Mutations in a minibinder against a bacterial cupin domain

The binder covers a largely hydrophobic face of a β-sheet, together with adjoining loops, on a bacterial cupin type-2 domain-containing protein. It has 75 residues and meets this surface with two helices. All structures and binding changes described here are computed, and none is measured in the laboratory.

Target sequence: MIQSCLRAAAFAALLTNAAAHEMKGGAAAGTSGDATAALVFDHALPNVPGKSLRAVLVTYGPGGASPAHTHARSAFITATVLEGAIRSRVNDGPERVYRAGESFTEMPGDRHPVSANASATEPARLLAVFVLDSDETSLTTPIR

Starting binder sequence: SDDYEELAKVLLQLAYEILEEVDDPDEKHVDYGEKIFRKVFKVLGGKDNPDALEKYAKKFRAGLAKKIREKRKKQ

In the starting model, helix 1 lies along target V40, F41 and the loop bearing P46 and N47, while helix 2 crosses target F76, T80 and L82. Mutations always refer to the binder. Each mutant is built on and compared with the reference, the best design so far, which is initially the starting binder.

(1) E6F+L14M+L44W alters residues that touch, respectively, target P46; target F41, L53 and V129; and target L45, V131 and the backbone of N47. The binder's predicted hold on the target loosens drastically. The mutant has no reliable docked arrangement, so its contacts cannot be read. A bulky new aromatic may not fit, but no single mutation can be blamed.

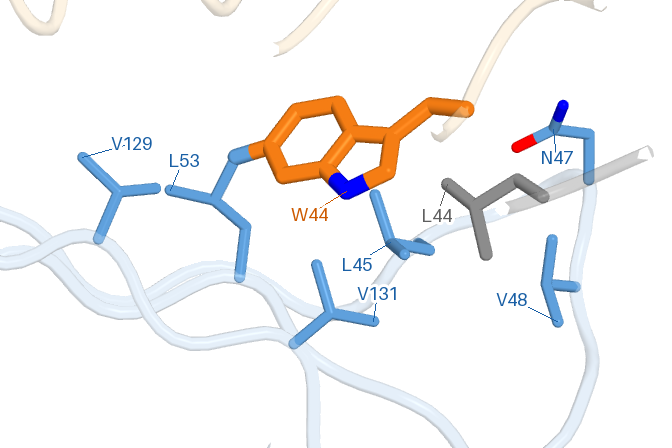
L44W near target L45, N47 and V131, with the old side chain in gray, the new one in orange and target residues in blue. In every panel, a dashed line is a polar contact in that particular model; a bond that most other predictions lack is treated as absent in the text.

(2) I18V shortens a helix 1 side chain that rests on target V40 and L127. Against the reference, the variant wins on predicted affinity and takes its place. Valine keeps L127 and releases target V40. Losing one carbon may let the helix settle more comfortably, although the contacts alone do not explain the gain.

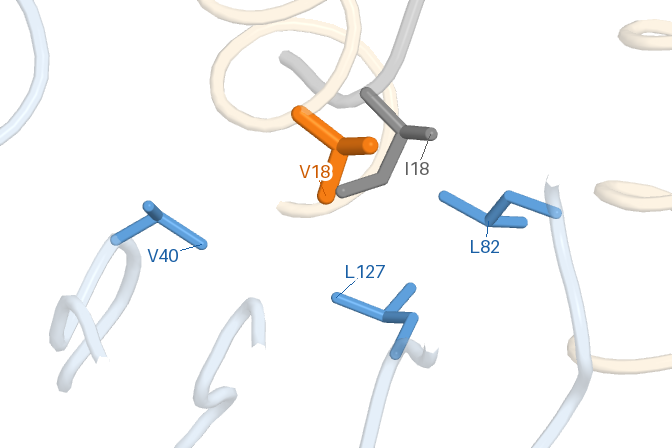
I18V with target V40, L82 and L127.

(3) E6S+D23N+I36T changes a neighbor of target P46, a loop residue without lasting contact, and an isoleucine lying on target T80. The prediction amounts to a major setback. S6 still meets P46 and N23 remains free, but T36 only grazes target T80 and V129. Binder L14 gains target L53, and binder K39 trades packing on target T78 for a hydrogen bond to S103. Weaker nonpolar packing at position 36 is a plausible cause, though it is not tested alone.

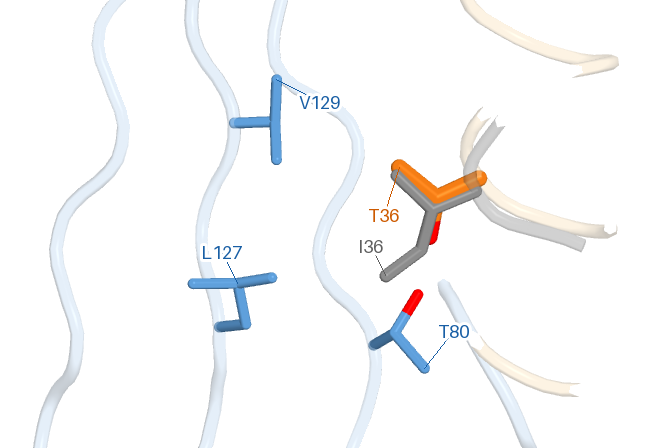
I36T with target T80, L127 and V129.

(4) In V10I+L14V+V43F, the original residues contact, in order, target F41, H43 and P46; target F41 and V129; and target F76. With these mutations, engagement with the target will likely be impaired. I10 exchanges target H43 for L45, V14 retains only F41, and F43 adds V131 to F76. The shorter reach at position 14 may outweigh any benefit from the larger residues.

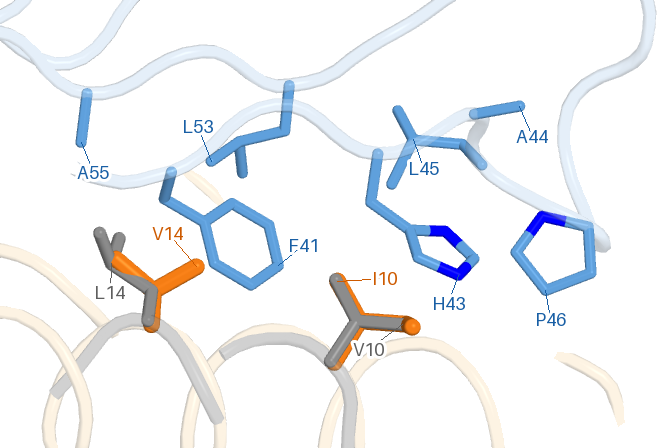
V10I and L14V with target F41, H43, L45 and P46.

(5) L14V is now made alone, at the leucine that spans target F41 and V129. Predicted binding comes out much weaker than for the reference. Valine touches target F41 and L53 but misses V129. Short and β-branched, it probably fills this hydrophobic patch poorly and is also less suited to a helix. The milder loss in mutant 4 suggests that its other mutations partly compensate.

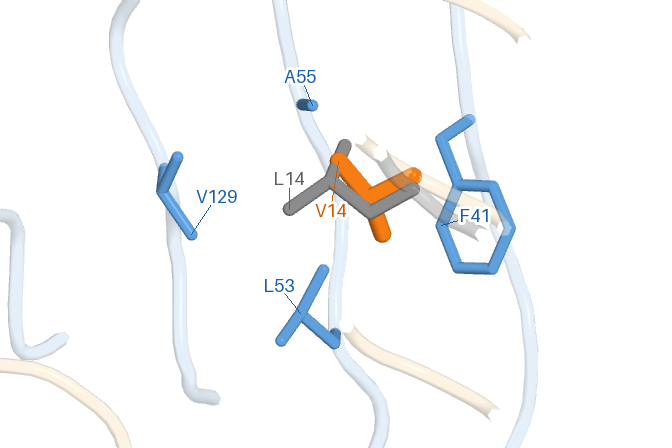
L14V with target F41, L53, A55 and V129.

(6) V40S replaces a helix 2 valine that only brushes target L53, T78 and V129. The modelled grip on the target slackens severely, and no dependable binding mode emerges. Such light contacts hardly account for this. The valine may support the binder's own core or cover nonpolar surface, and a small hydroxyl side chain would do either badly.

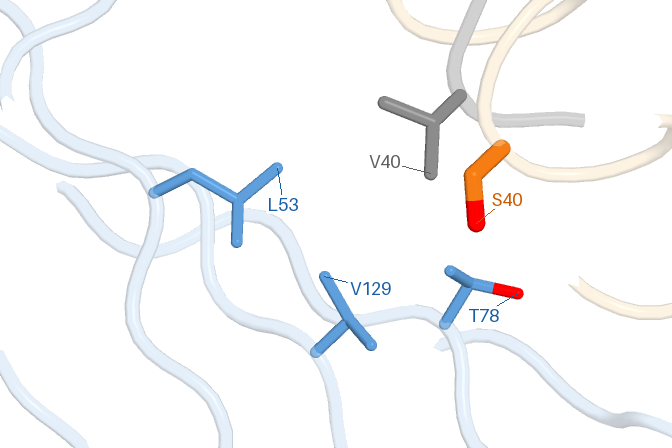
Binder V40S with target L53, T78 and V129.

(7) E21H concerns a glutamate at the end of helix 1 that lies against target V40 and L57 and makes a backbone hydrogen bond with target R125. The variant beats the reference on computed affinity, making I18V+E21H the new reference. Histidine preserves these interactions, and binder L14 picks up target L53 and A55. A mostly neutral ring may suit the valine and leucine better than a carboxylate does.

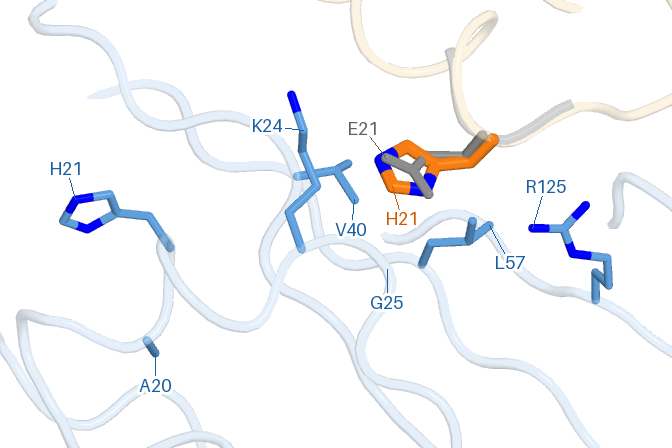
E21H with target V40, L57 and R125.

(8) E17Q removes the charge from a helix 1 residue beside target F41. The change is predicted to be neutral, and it is not retained. Glutamine contacts the same ring, which suggests that the packing does not depend on charge.

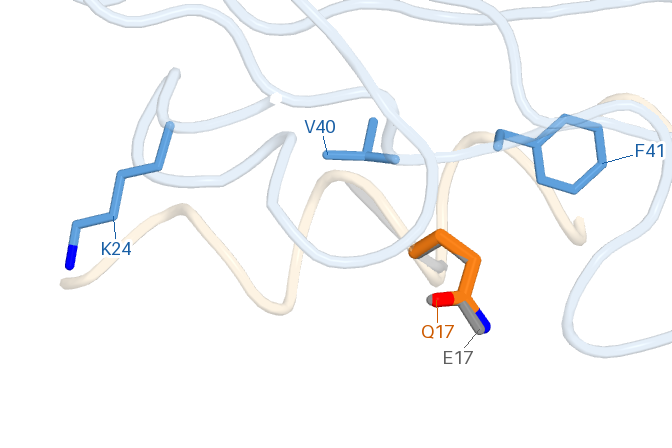
E17Q with target K24, V40 and F41.

(9) V10H replaces the valine nestled among target F41, H43 and P46. If the binder takes on this mutation, its engagement is expected to be severely impaired. Histidine hydrogen-bonds to target H43 and lies against it, but leaves F41 and P46. Binder E6 also loses P46, and binder K39 loses target F76 and T78. The polar ring apparently shifts the binder, at a cost the hydrogen bond cannot repay.

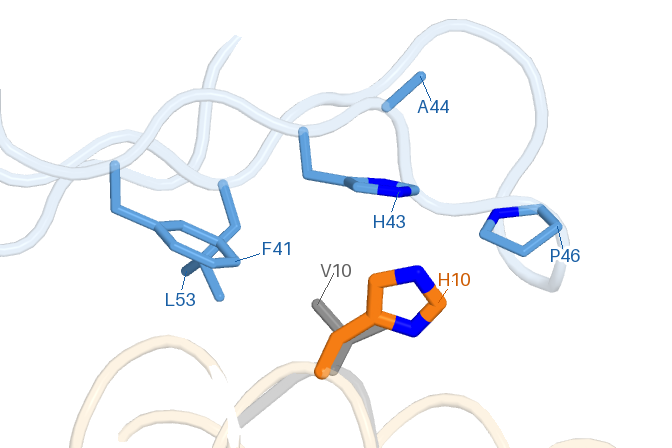
V10H with target F41, H43 and P46.

(10) Y4T+V22E+K35A alters a tyrosine with no persistent target contact, a loop valine that grazes target R125, and a lysine hydrogen-bonded to the backbone of target G101. Computed binding is weaker than for the reference. E22 forms a salt bridge with R125, while T4 and A35 have no steady partner. Binder L14 loses target A55, and binder K39 loses target F76. The missing hydrogen bond may contribute, but the mutations are not separated, and the salt bridge does not rescue the set.

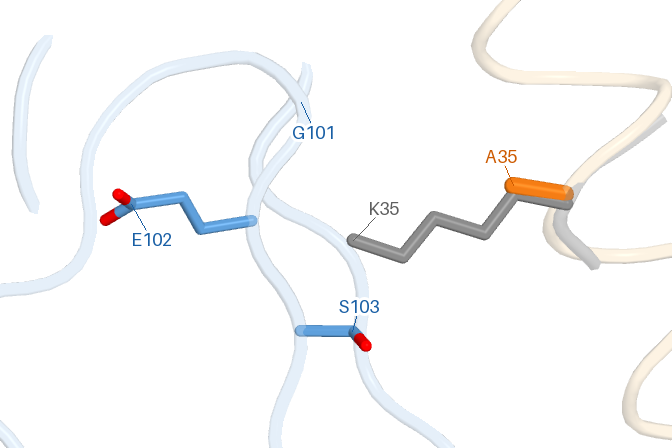
K35A with target G101, E102 and S103.

(11) Y32M exchanges the helix 2 ring that covers target L82, A100 and G101. The predicted hold on the target is essentially unchanged, so the reference stands. Methionine covers the same residues, although binder L14 slips off target A55. Nonpolar bulk seems sufficient here.

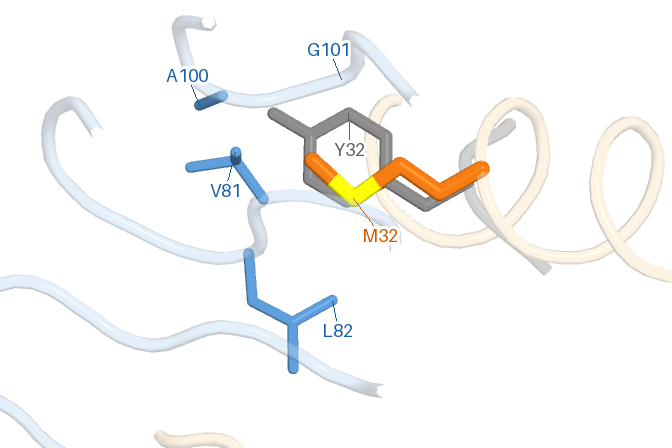
Y32M with target L82, A100 and G101.

(12) D3E lengthens an acidic residue near the binder's N terminus, next to target N47. The variant ties with the reference on modelled affinity and is set aside. Glutamate still meets N47, and this peripheral site probably has room for the extra methylene.

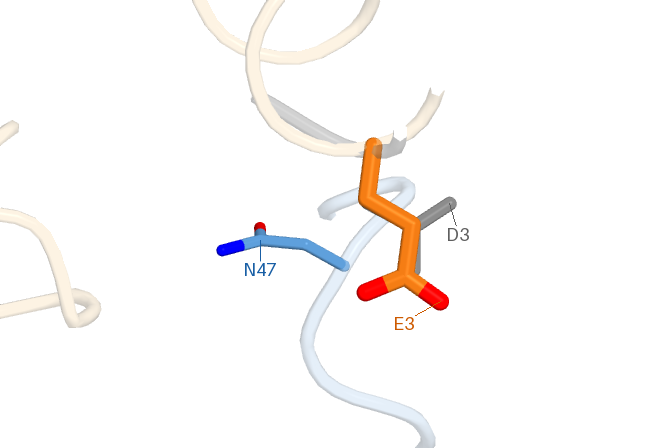
D3E with target N47, the old binder being superimposed on the new pose.

(13) L7A+L14M+V43Y changes residues that rest, respectively, on target N47; target F41, L53, A55 and V129; and target F76. The computed result is an improvement, and all three mutations join the reference. A7 and M14 keep their partners, while Y43 reaches target V131 as well as F76. Binder V10 gains target L53, and binder I36 gains target V129. A flexible methionine, a broader ring and less bulk near the loop may together allow closer seating, but their shares are unknown. L14M also appears in mutant 1, so it is evidently tolerable in at least some settings.

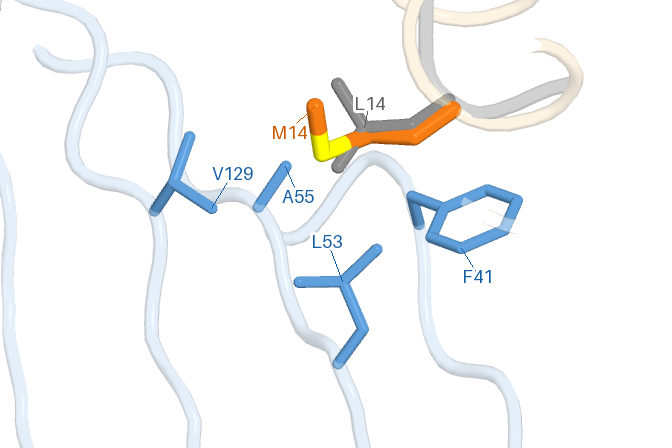
L14M with target F41, L53, A55 and V129.

(14) E17Q is revisited on the updated reference, where the glutamate still adjoins target F41. Engagement will likely be preserved, and the mutation is again left out. Glutamine maintains the contact, consistent with charge mattering little here.

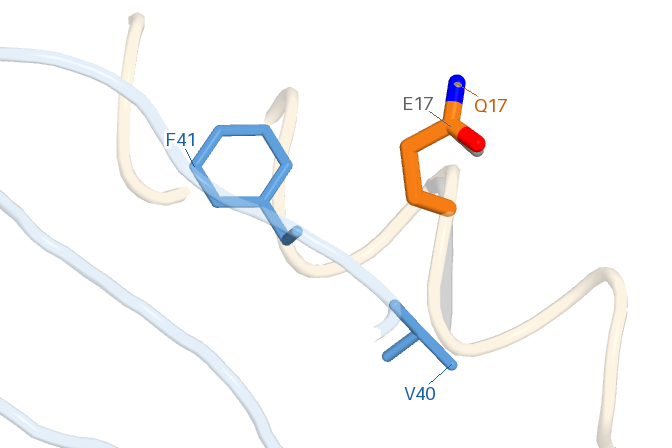
E17Q with target V40 and F41.

(15) E17D keeps the charge but shortens the same neighbor of target F41. Predicted binding comes out about equal to the reference, which is kept. Aspartate also reaches F41, so this position appears to accept modest changes in length as well.

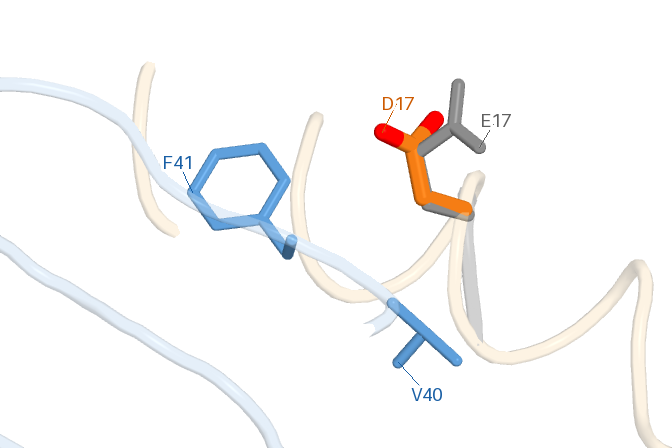
E17D with target V40 and F41.

(16) L44F places a ring where a helix 2 leucine meets target L45 and V131. The binder's computed hold stays much the same, and the leucine remains. Phenylalanine keeps L45 and swaps V131 for target N47, while binder V10 loses target L53. The ring seems to find room toward the loop without net benefit.

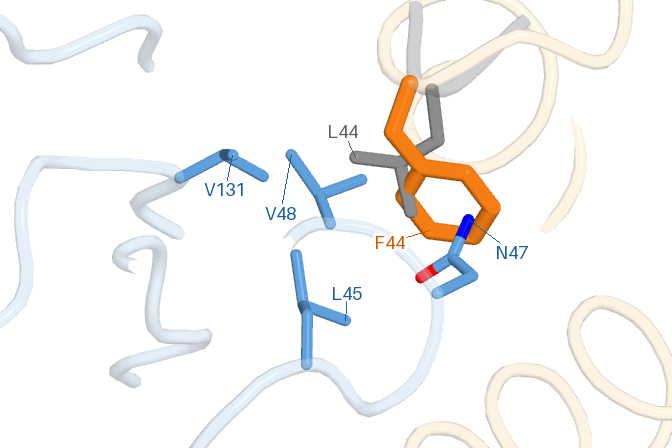
L44F with target L45, N47 and V131.

(17) Y4R replaces a tyrosine that now skims target N47. The variant is level with the reference in predicted affinity and is not adopted. Arginine makes no lasting target contact, suggesting that this position contributes little to the interface.

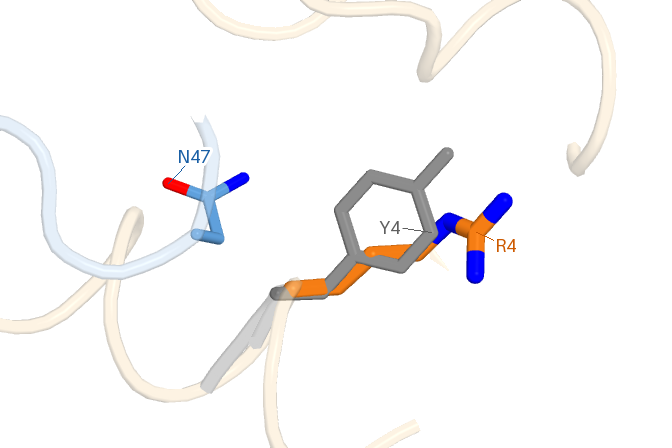
Y4R with target N47.

(18) Y32M is repeated on the current reference, whose tyrosine still sits on target L82, A100 and G101. The modelled effect is neutral, and tyrosine stays. Methionine again retains these partners, so neither the ring nor its hydroxyl appears essential.

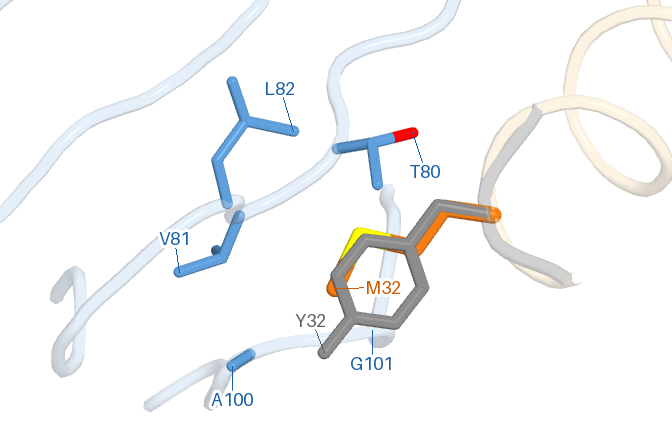
Y32M with target L82, A100 and G101.

(19) V22I enlarges the loop valine at the fringe of target R125. Engagement is expected to be maintained, and the reference is unchanged. Isoleucine only brushes target L82 and R125, probably too lightly to matter.

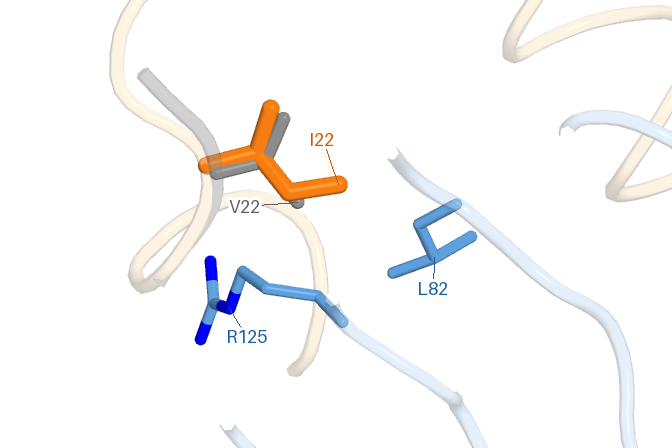
V22I with target L82 and R125, the old binder being overlaid on the new pose.

The best design is mutant 13, which carries L7A+L14M+I18V+E21H+V43Y relative to the start. Its predicted binding is far stronger than that of the starting binder, and its interface is modelled with confidence.

Final binder sequence: SDDYEEAAKVLLQMAYEVLEHVDDPDEKHVDYGEKIFRKVFKYLGGKDNPDALEKYAKKFRAGLAKKIREKRKKQ

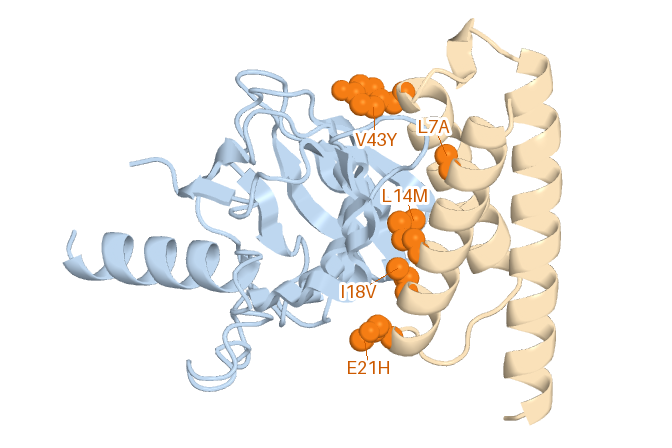
The whole final complex, with the target in pale blue, the binder in pale orange and side chains that differ from the start as orange spheres.

For this target, the predictions favor nonpolar coverage of the sheet around F41, L53, A55 and V129. On helix 1, that means valine at binder position 10 and a long hydrophobic residue, leucine or methionine, at 14. Valine is preferred to isoleucine at 18, over target L127, and histidine to glutamate at 21, over target V40 and L57.

On helix 2, they favor keeping valine at binder position 40, with tyrosine or methionine at 32 and leucine or phenylalanine at 44. Isoleucine at 36, lysine at 35 for the backbone of target G101, and tyrosine at 43 over target F76 and V131 are supported only by combined mutants, as is alanine at 7. Binder positions 3, 4, 17 and 22 tolerate the single substitutions tried.

The predictions argue against shortening binder position 14 and against polar residues at 10, 40 and possibly 36. A new hydrogen bond or salt bridge is no assurance of better modelled binding when hydrophobic packing is lost alongside it.